Scientist: The target is an HTH araC/xylS-type domain-containing protein from a Corynebacterium species.

Target sequence: MGTPLLAFLQSQASIICAEVNLARQILALIEQRPIASNALALPSHPQAKRIAELLLANPGDDRTVKQFAELLHVSGRTIERAFLAETGLTLGQWRLKNRMESAAELFKTSDNISGVAARVGYMNVSAFGRVFKSHFSMTPGEYIERYAAAY

Starting minibinder: GPPSYLSIRARYRNKRLVKLLEKPIEEVRKRKGFSKKKGTKKQVLEILSDEPVRKMLNKIVRVLQ

Modelled complex:
């Protein structure tokens, strides 16, 4: 939860810049943010929700839409429509965000970039680093340094 | 008036935390040449990425936990 704070504040940049006093608006967002809140929206369709729960339990799960569709006895089209309609994201996009948020949480207690990458489904550390930087606007090393230095 | 659910202790802490965060924000605004008027989304993203600002944000989160 505390590890994704920067990403949360960046996602609220439009709200922050609407006020002259940036510090007051940033603090208000930090204090109003529920500690237990999940930044990812969950789909309400029963089978899509089950997939989201499986991915929350194991971010490294790389099963395809087809494999999940077979497991849950629904069409892949039904799954993707539910994810897109109810979260604004395809399954793949939702998985990517879940993996990045999970990695950020793991970096609270680990500086092992390759180990964290593997746990969230990336065997190639360079690919993980590029996706992480795209998501958080900094490399995994920069992320660890900034948050580890705060402790 | 202020919301009745706020305690005096919480309001005092919030005022102090706002002041602590204002300093590194103003310092980065000066270094980057940003206007003191309402900023842009891009400017906010740059401020949030500044090392002194991020360090202060982490300290504030610890206080609020």
């Amino acid at each position: 939860m505390g590890t994704p704070l920067l990403a949360f504040l960046q996602s609220q940049a439009s709200i922050i810049c609407a006020e002259v006093n940036l510090a007051r608006q940033i603090l208000a967002l930090i204090e109003q943010r529920p500690i237990a809140s999940n930044a990812l929206a969950l789909p309400s369709h029963p089978q899509a929700k089950r997939i989201a729960e499986l991915l929350l339990a194991n971010p490294g799960d790389d099963r395809t839409v087809k494999q999940f569709a077979e497991l849950l006895h629904v069409s892949g089209r039904t799954i993707e429509r539910a994810f897109l309609a109810e979260t604004g994201l395809t399954l793949g996009q939702w998985r990517l965000k879940n993996r990045m948020e999970s990695a950020a949480e793991l970096f609270k207690t680990s500086d092992n970039i390759s180990g964290v990458a593997a746990r969230v489904g990336y065997m190639n550390v360079s690919a993980f680093g590029r996706v992480f930087k795209s998501h958080f606007s900094m490399t995994p090393g920069e992320y660890i340094e900034r948050y580890a230095a705060a402790y | 008036g202020p919301p009745s659910y706020l305690s005096i202790r919480a309001r005092y802490r919030n005022k102090r935390l706002v002041k602590l965060l204002e300093k590194p924000i103003e310092e980065v605004r000066k270094r980057k040449g940003f206007s003191k008027k309402k900023g842009t989304k891009k400017q906010v993203l740059e401020i949030l990425s500044d090392e002194p600002v991020r360090k202060m944000l982490n300290k504030i989160v610890r206080v609020l936990q």

Colleague: All structures and outcomes here are computed, not measured.

Scientist: Would I regret ordering a binder with Leu45→Ile and Leu48→Ser?

Colleague: Probably; predicted binding worsens. Binder Leu45 rests against target Gln10 and Ala13, and Leu48 against target Leu9 and Gln10. The candidate has no reliable pose, but serine plausibly leaves that hydrophobic surface uncovered.

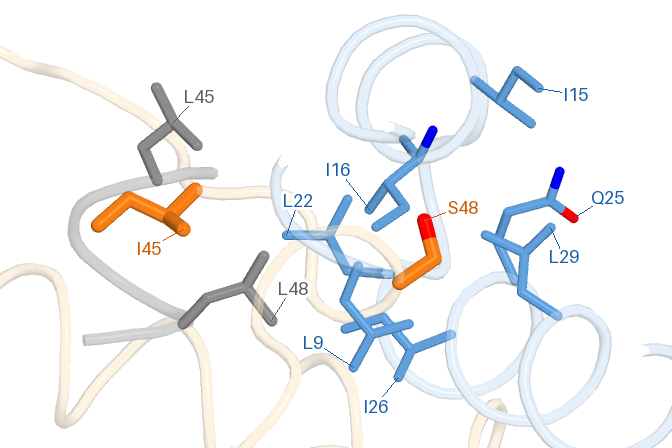
Leu45→Ile and Leu48→Ser on the earlier pose near target Leu9, Ile16 and Ile26, with old side chains gray, new ones orange and target residues blue. These views use one predicted model apiece and draw its polar contacts as dashes; the discussion ignores those that don't recur across predictions.

Scientist: Are Val44→Ala, Leu48→Arg and Val61→Glu tolerated without loss of affinity?

Colleague: No, predicted affinity falls, and the pose is uncertain. Val44 normally touches target Ala13, Ile16 and Cys17, and Val61 touches target Leu5. Shrinking one hydrophobic contact and charging two others could each hurt.

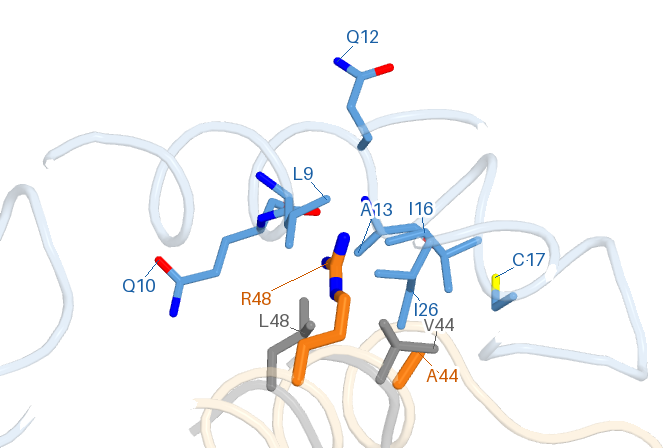
Leu48→Arg and Val44→Ala on the earlier pose near target Leu9, Ala13 and Ile16.

Scientist: Do Lys55→Ile and Val61→Ile sacrifice binding strength?

Colleague: No, predicted strength is about the same. The pose shifts, but Ile61 meets target Leu5 as valine does, and neither residue at binder position 55 makes a lasting contact. The starting design remains the running best.

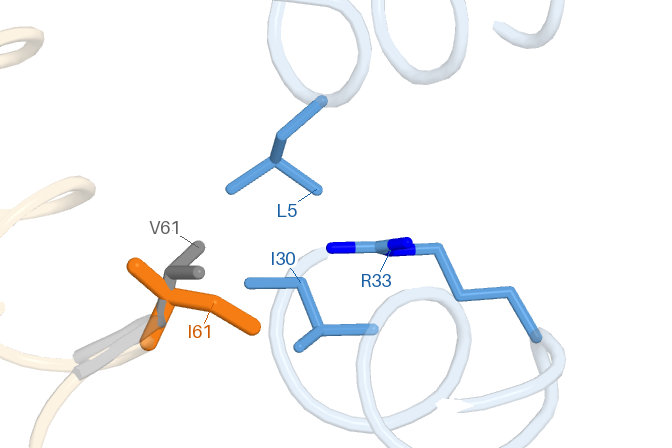
Val61→Ile on the new pose near target Leu5, Ile30 and Arg33.

Scientist: Would I regret Leu21→Met, Glu22→Trp and Asn58→Glu?

Colleague: Probably; modelled binding weakens, with no dependable pose. Leu21 normally lies against target Ala23 and Ile26, while Glu22 hydrogen-bonds to target Asn21. Tryptophan may be too bulky to substitute there. Asn58 has no regular partner to lose.

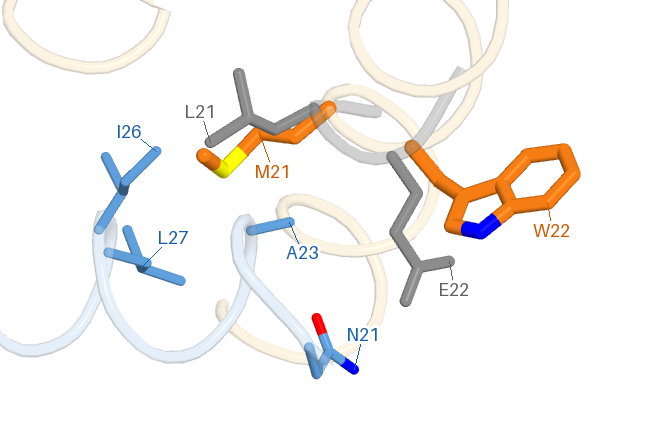
Leu21→Met and Glu22→Trp on the earlier pose near target Asn21, Ala23 and Ile26.

Scientist: Is Asn58→Glu tolerated alongside Gln43→Glu?

Colleague: Yes, with predicted affinity essentially unchanged. In a shifted pose, Glu58 touches target Met1 and hydrogen-bonds to its backbone, while binder position 43 still has no consistent contact. Neither swap is kept, but this points toward positions 21 and 22 as the previous candidate's problem.

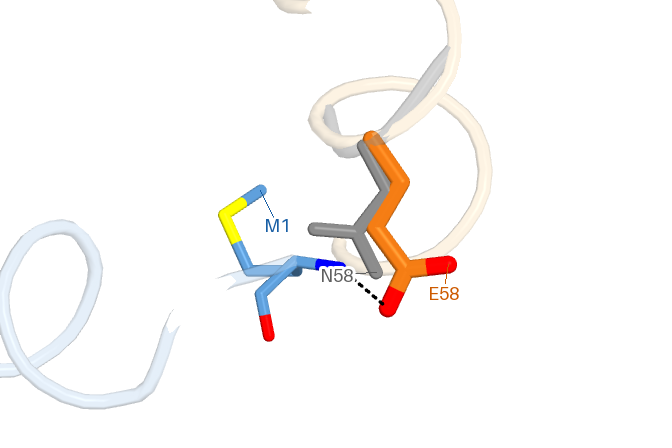
Asn58→Glu on the new pose beside target Met1.

Scientist: Do Leu48→Met and Val61→Tyr sacrifice strength?

Colleague: Yes, computed strength drops, and no clear pose emerges. The original residues cover target Leu9 and Leu5. Both replacements can make hydrophobic contacts, so shape may matter: methionine is unbranched, and tyrosine is much larger than valine.

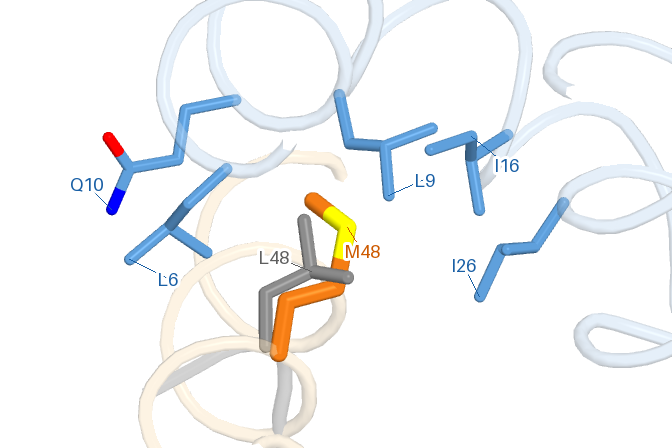
Leu48→Met on the earlier pose near target Leu9, Gln10 and Ile26.

Scientist: Would I regret ordering Leu57→Met with Lys59→Met?

Colleague: No, predicted binding improves, making this the running best. Leu57 touches only target Leu9, whereas Met57 also reaches Ile26 and Ile30. Lys59 has no stable partner, but Met59 settles against target Met138, Tyr143, Arg146 and Tyr147, a largely hydrophobic patch that should suit a flexible, uncharged chain.

The pose shifts too: binder Leu17 and Leu20 meet target Ala150, and binder Arg16 hydrogen-bonds to the backbone of target Tyr151. The swaps arrive together, so neither gets sole credit.

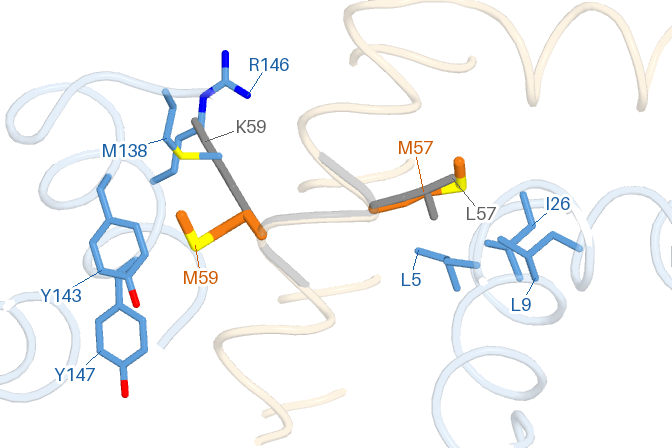
Leu57→Met and Lys59→Met on the new pose near target Leu9, Ile26, Met138 and Tyr147.

Scientist: Does that design tolerate Leu20→Asp, Met56→Phe and Arg62→Val?

Colleague: Yes, and predicted affinity even improves, so this becomes the running best. Binder position 20 trades contact with target Ala149 and Ala150 for a salt bridge to Arg146 and a hydrogen bond to Tyr147. Val62 gives up arginine's salt bridge to target Glu101 and its contact with Tyr143, but sits against Glu101 and Phe136. Phe56, like methionine, only grazes the target.

Binder Met59 exchanges target Arg146 for Phe136, and binder Lys55 bonds to the backbone of target Ser134, although the recent Ala150 and Tyr151 contacts go. Better seating on the aromatic patch may outweigh those losses.

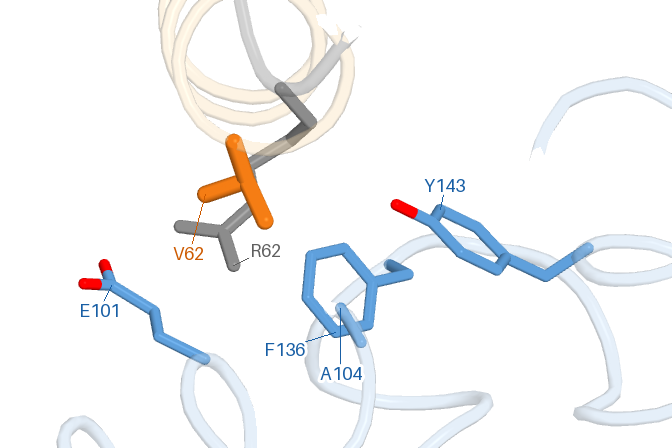
Arg62→Val near target Glu101, Phe136 and Tyr143.

Scientist: Do Ile60→Ser and Gln65→Met sacrifice strength?

Colleague: Yes, predicted strength falls sharply, without a trustworthy pose. Ile60 normally covers target Ile30, which small, polar serine would do poorly. Gln65 bonds to target Lys108 through its backbone, which methionine shares, so I suspect the serine more.

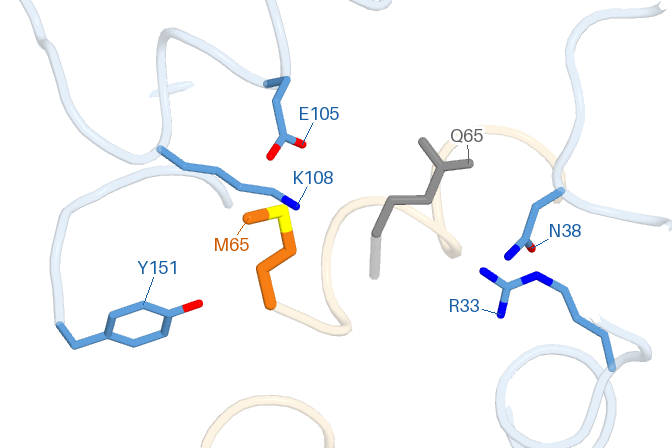
Gln65→Met on the earlier pose near target Glu105 and Lys108.

Scientist: Would I regret Arg16→Glu, Gly39→Arg and Met57→Leu?

Colleague: Probably; predicted binding is much worse. Leu57 keeps target Leu9 but no longer reaches Ile26 or Ile30. Glu16 merely brushes target Arg146, losing arginine's hydrogen bond to that residue's backbone and its contact with Tyr147, so opposite charge alone seems insufficient. Arg39 gains target Leu22 and a bond to the Val20 backbone, but binder Arg29 and Val44 lose Leu22.

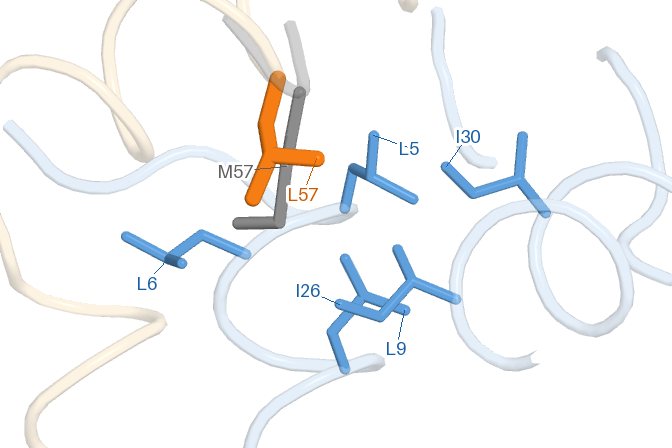
Met57→Leu near target Leu9, Ile26 and Ile30.

Scientist: Are Asn14→Met, Arg29→Ile and Val62→Asp tolerated?

Colleague: No, modelled affinity drops steeply, and the pose is unresolved. Methionine cannot replace Asn14's hydrogen bond to target Glu31, and isoleucine may fall short of target Leu22, which Arg29 touches. Asp62 would put negative charge beside target Glu101, where repulsion is plausible.

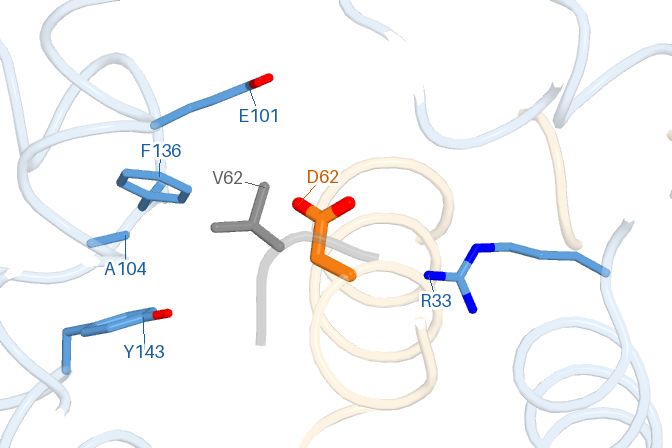
Val62→Asp on the earlier pose near target Glu101 and Phe136.

Scientist: Do Met57→Tyr and Val63→Ala sacrifice strength?

Colleague: Yes, a great deal in the prediction. Tyr57 touches target Leu5 and Leu9 but misses Ile26 and Ile30, as leucine does, suggesting that reaching them takes a long, flexible chain. Ala63 keeps target Tyr147 but loses Tyr143, and binder Met59 loses target Met138.

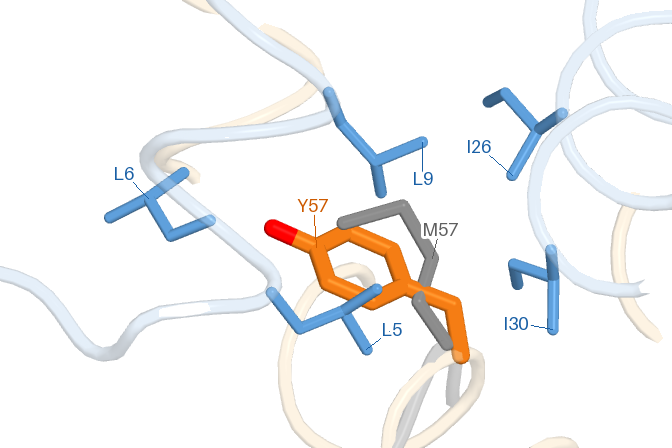
Met57→Tyr near target Leu5, Leu9, Ile26 and Ile30.

Scientist: Would I regret Val18→Ile, Asn58→Gln and Val62→Arg?

Colleague: Probably; computed binding declines. Ile18 keeps valine's contacts, and Gln58 still only skims target Leu5. Arg62 restores the salt bridge to target Glu101, but the binder loses Asp20's bridge to target Arg146, Lys55's bond to Ser134 and Met59's contact with Met138. The larger side chain may unsettle its surroundings.

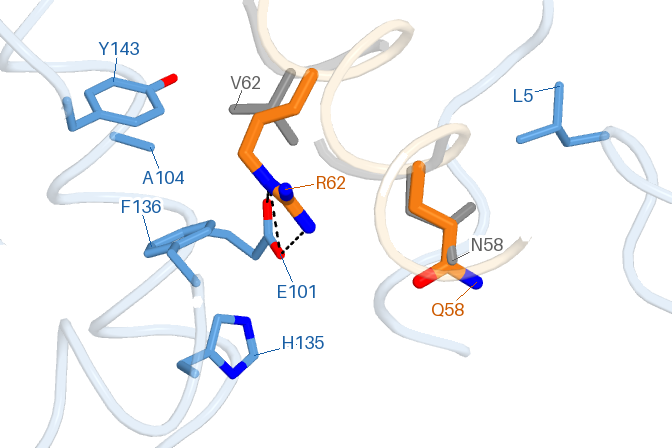
Val62→Arg and Asn58→Gln near target Leu5, Glu101 and Phe136.

Scientist: Are Val18→Leu, Leu45→Gln and Ser49→Lys tolerated?

Colleague: Yes, predicted affinity rises, and this is now the running best. Gln45 gives up target Ala13 but stays against Gln10, adding a hydrogen bond from its own backbone. Leu18 keeps target Ala23 and Arg24 while losing Leu27, and Lys49, like serine, hardly engages. Binder Asn14 also loses target Leu27, and binder Glu22 its bond to target Asn21. These contacts don't readily explain the gain.

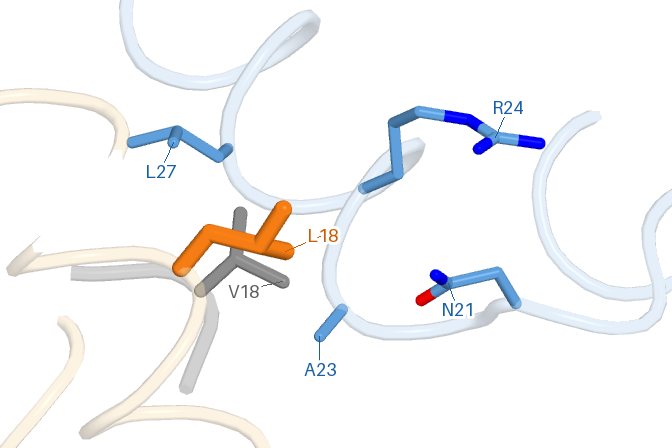
Val18→Leu near target Ala23, Arg24 and Leu27.

Scientist: Do Arg16→Lys, Asp20→Val and Phe56→Arg sacrifice strength?

Colleague: Yes, the predicted loss is large. Arg16 lies against target Arg146 and Tyr147 despite the like charge, whereas lysine only brushes Ala149. Val20 cannot make aspartate's hydrogen bond to target Tyr147, and Arg56 brings positive charge near target Arg146. Together they probably loosen this side of the interface, where binder Met59 also loses target Phe136.

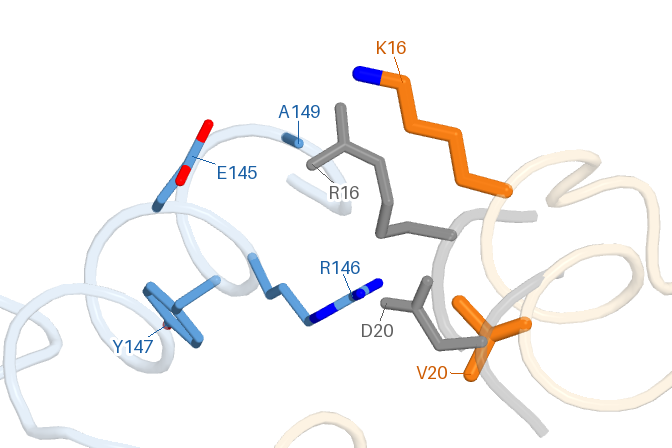
Arg16→Lys and Asp20→Val near target Arg146, Tyr147 and Ala149.

Scientist: Would I regret Lys41→Pro and Gln45→Glu?

Colleague: Probably; expected binding is weaker. Pro41 adds target Cys17 to lysine's Ala13 contact, but Glu45 loses the hydrogen bond to target Gln10, and binder Leu48 loses target Ile16. Proline may disturb the binder's second helix, or negative charge may be unwelcome at position 45.

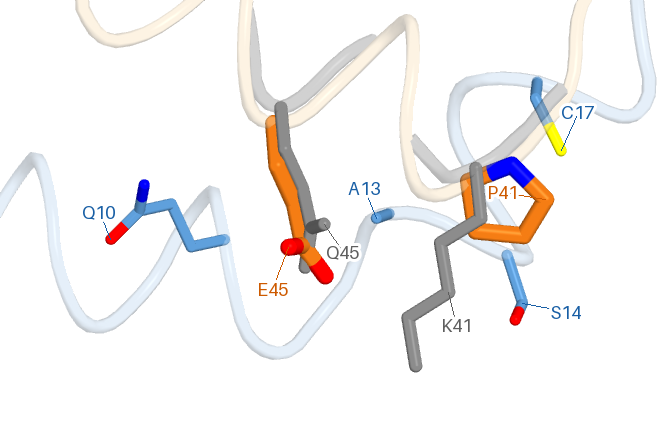
Lys41→Pro and Gln45→Glu near target Gln10, Ala13 and Cys17.

Scientist: Are Leu48→Phe and Lys49→Leu tolerated?

Colleague: No, predicted affinity is far lower. Phe48 keeps target Leu9, Gln10, Ile16 and Ile26 and even adds Leu22, while Leu49 stays as peripheral as lysine. The contacts don't account for the drop, though the ring may crowd a site that fits leucine.

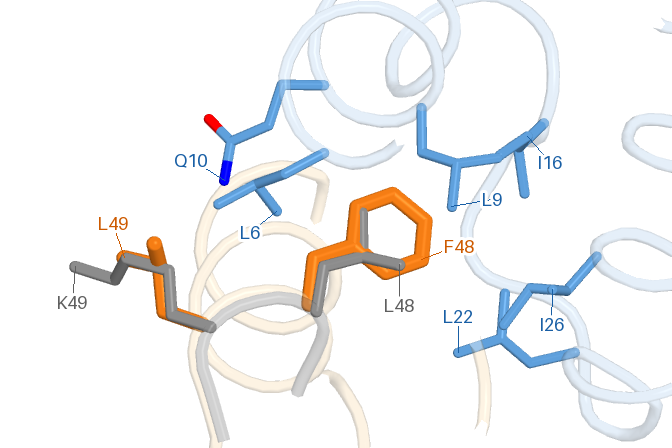
Leu48→Phe and Lys49→Leu near target Leu9, Ile16, Leu22 and Ile26.

Scientist: Do Arg9→Met, Gln45→Asp and Gln65→Ala sacrifice strength?

Colleague: Yes, modelled strength falls heavily. Met9 loses arginine's hydrogen bond to the backbone of target Ala148 and its contact with Ala150. Asp45, like glutamate, loses the bond to target Gln10. Ala65 retains its backbone bond to target Lys108, so the other swaps look likelier causes.

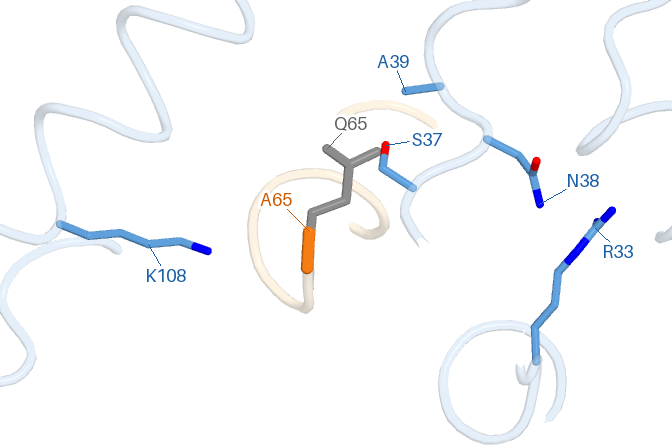
Gln65→Ala near target Asn38 and Lys108.

Scientist: Would I regret Leu18→Val, Asp20→Leu and Met59→Lys?

Colleague: Probably; predicted binding is far worse, with no convincing pose. Leu20 cannot hydrogen-bond to target Tyr147, and Lys59 would put a charge where methionine nestles among target Phe136, Met138, Tyr143 and Tyr147. Binder Val18 appears in earlier running bests, so it seems less suspect.

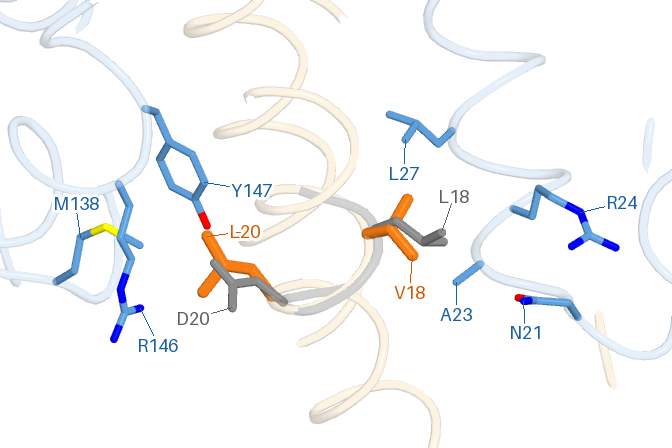
Leu18→Val and Asp20→Leu on the earlier pose near target Ala23, Arg24, Arg146 and Tyr147.

Scientist: Which design is best overall?

Colleague: The one carrying Val18→Leu, Leu20→Asp, Leu45→Gln, Ser49→Lys, Met56→Phe, Leu57→Met, Lys59→Met and Arg62→Val. It is predicted to bind far better than the start, with a confidently modelled interface.

Final sequence: GPPSYLSIRARYRNKRLLKDLEKPIEEVRKRKGFSKKKGTKKQVQEILKDEPVRKFMNMIVVVLQ

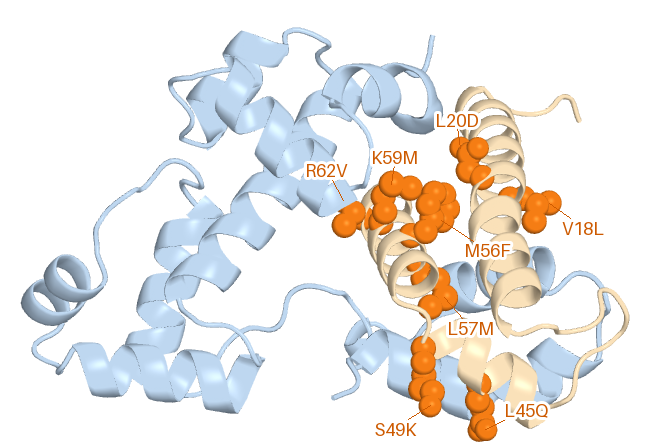
The final complex, with the target pale blue, the binder pale orange and side chains that differ from the start as orange spheres.

Scientist: So what does this target want from a binder?

Colleague: The predictions favor covering two hydrophobic surfaces. Target Leu9, Ile16, Ile26 and Ile30 take binder Val44, Leu48, Met57 and Ile60, with Leu21 alongside and valine or isoleucine at 61. Target Phe136, Met138, Tyr143 and Tyr147 take binder Met59 and compact Val62 and Val63. Methionine appears useful for reach at 57 and 59, while leucine fits best at 48.

Around these, they favor binder Asn14 bonding to target Glu31, Asp20 to Tyr147 and Arg9 to the Ala148 backbone, with arginine at 16 and neutral glutamine at 45. They disfavor shrinking or charging the hydrophobic contacts, aromatic rings at 48, 57 or 61, and acids at 45 or 62. Because the swaps come in groups, each single-position preference remains an inference.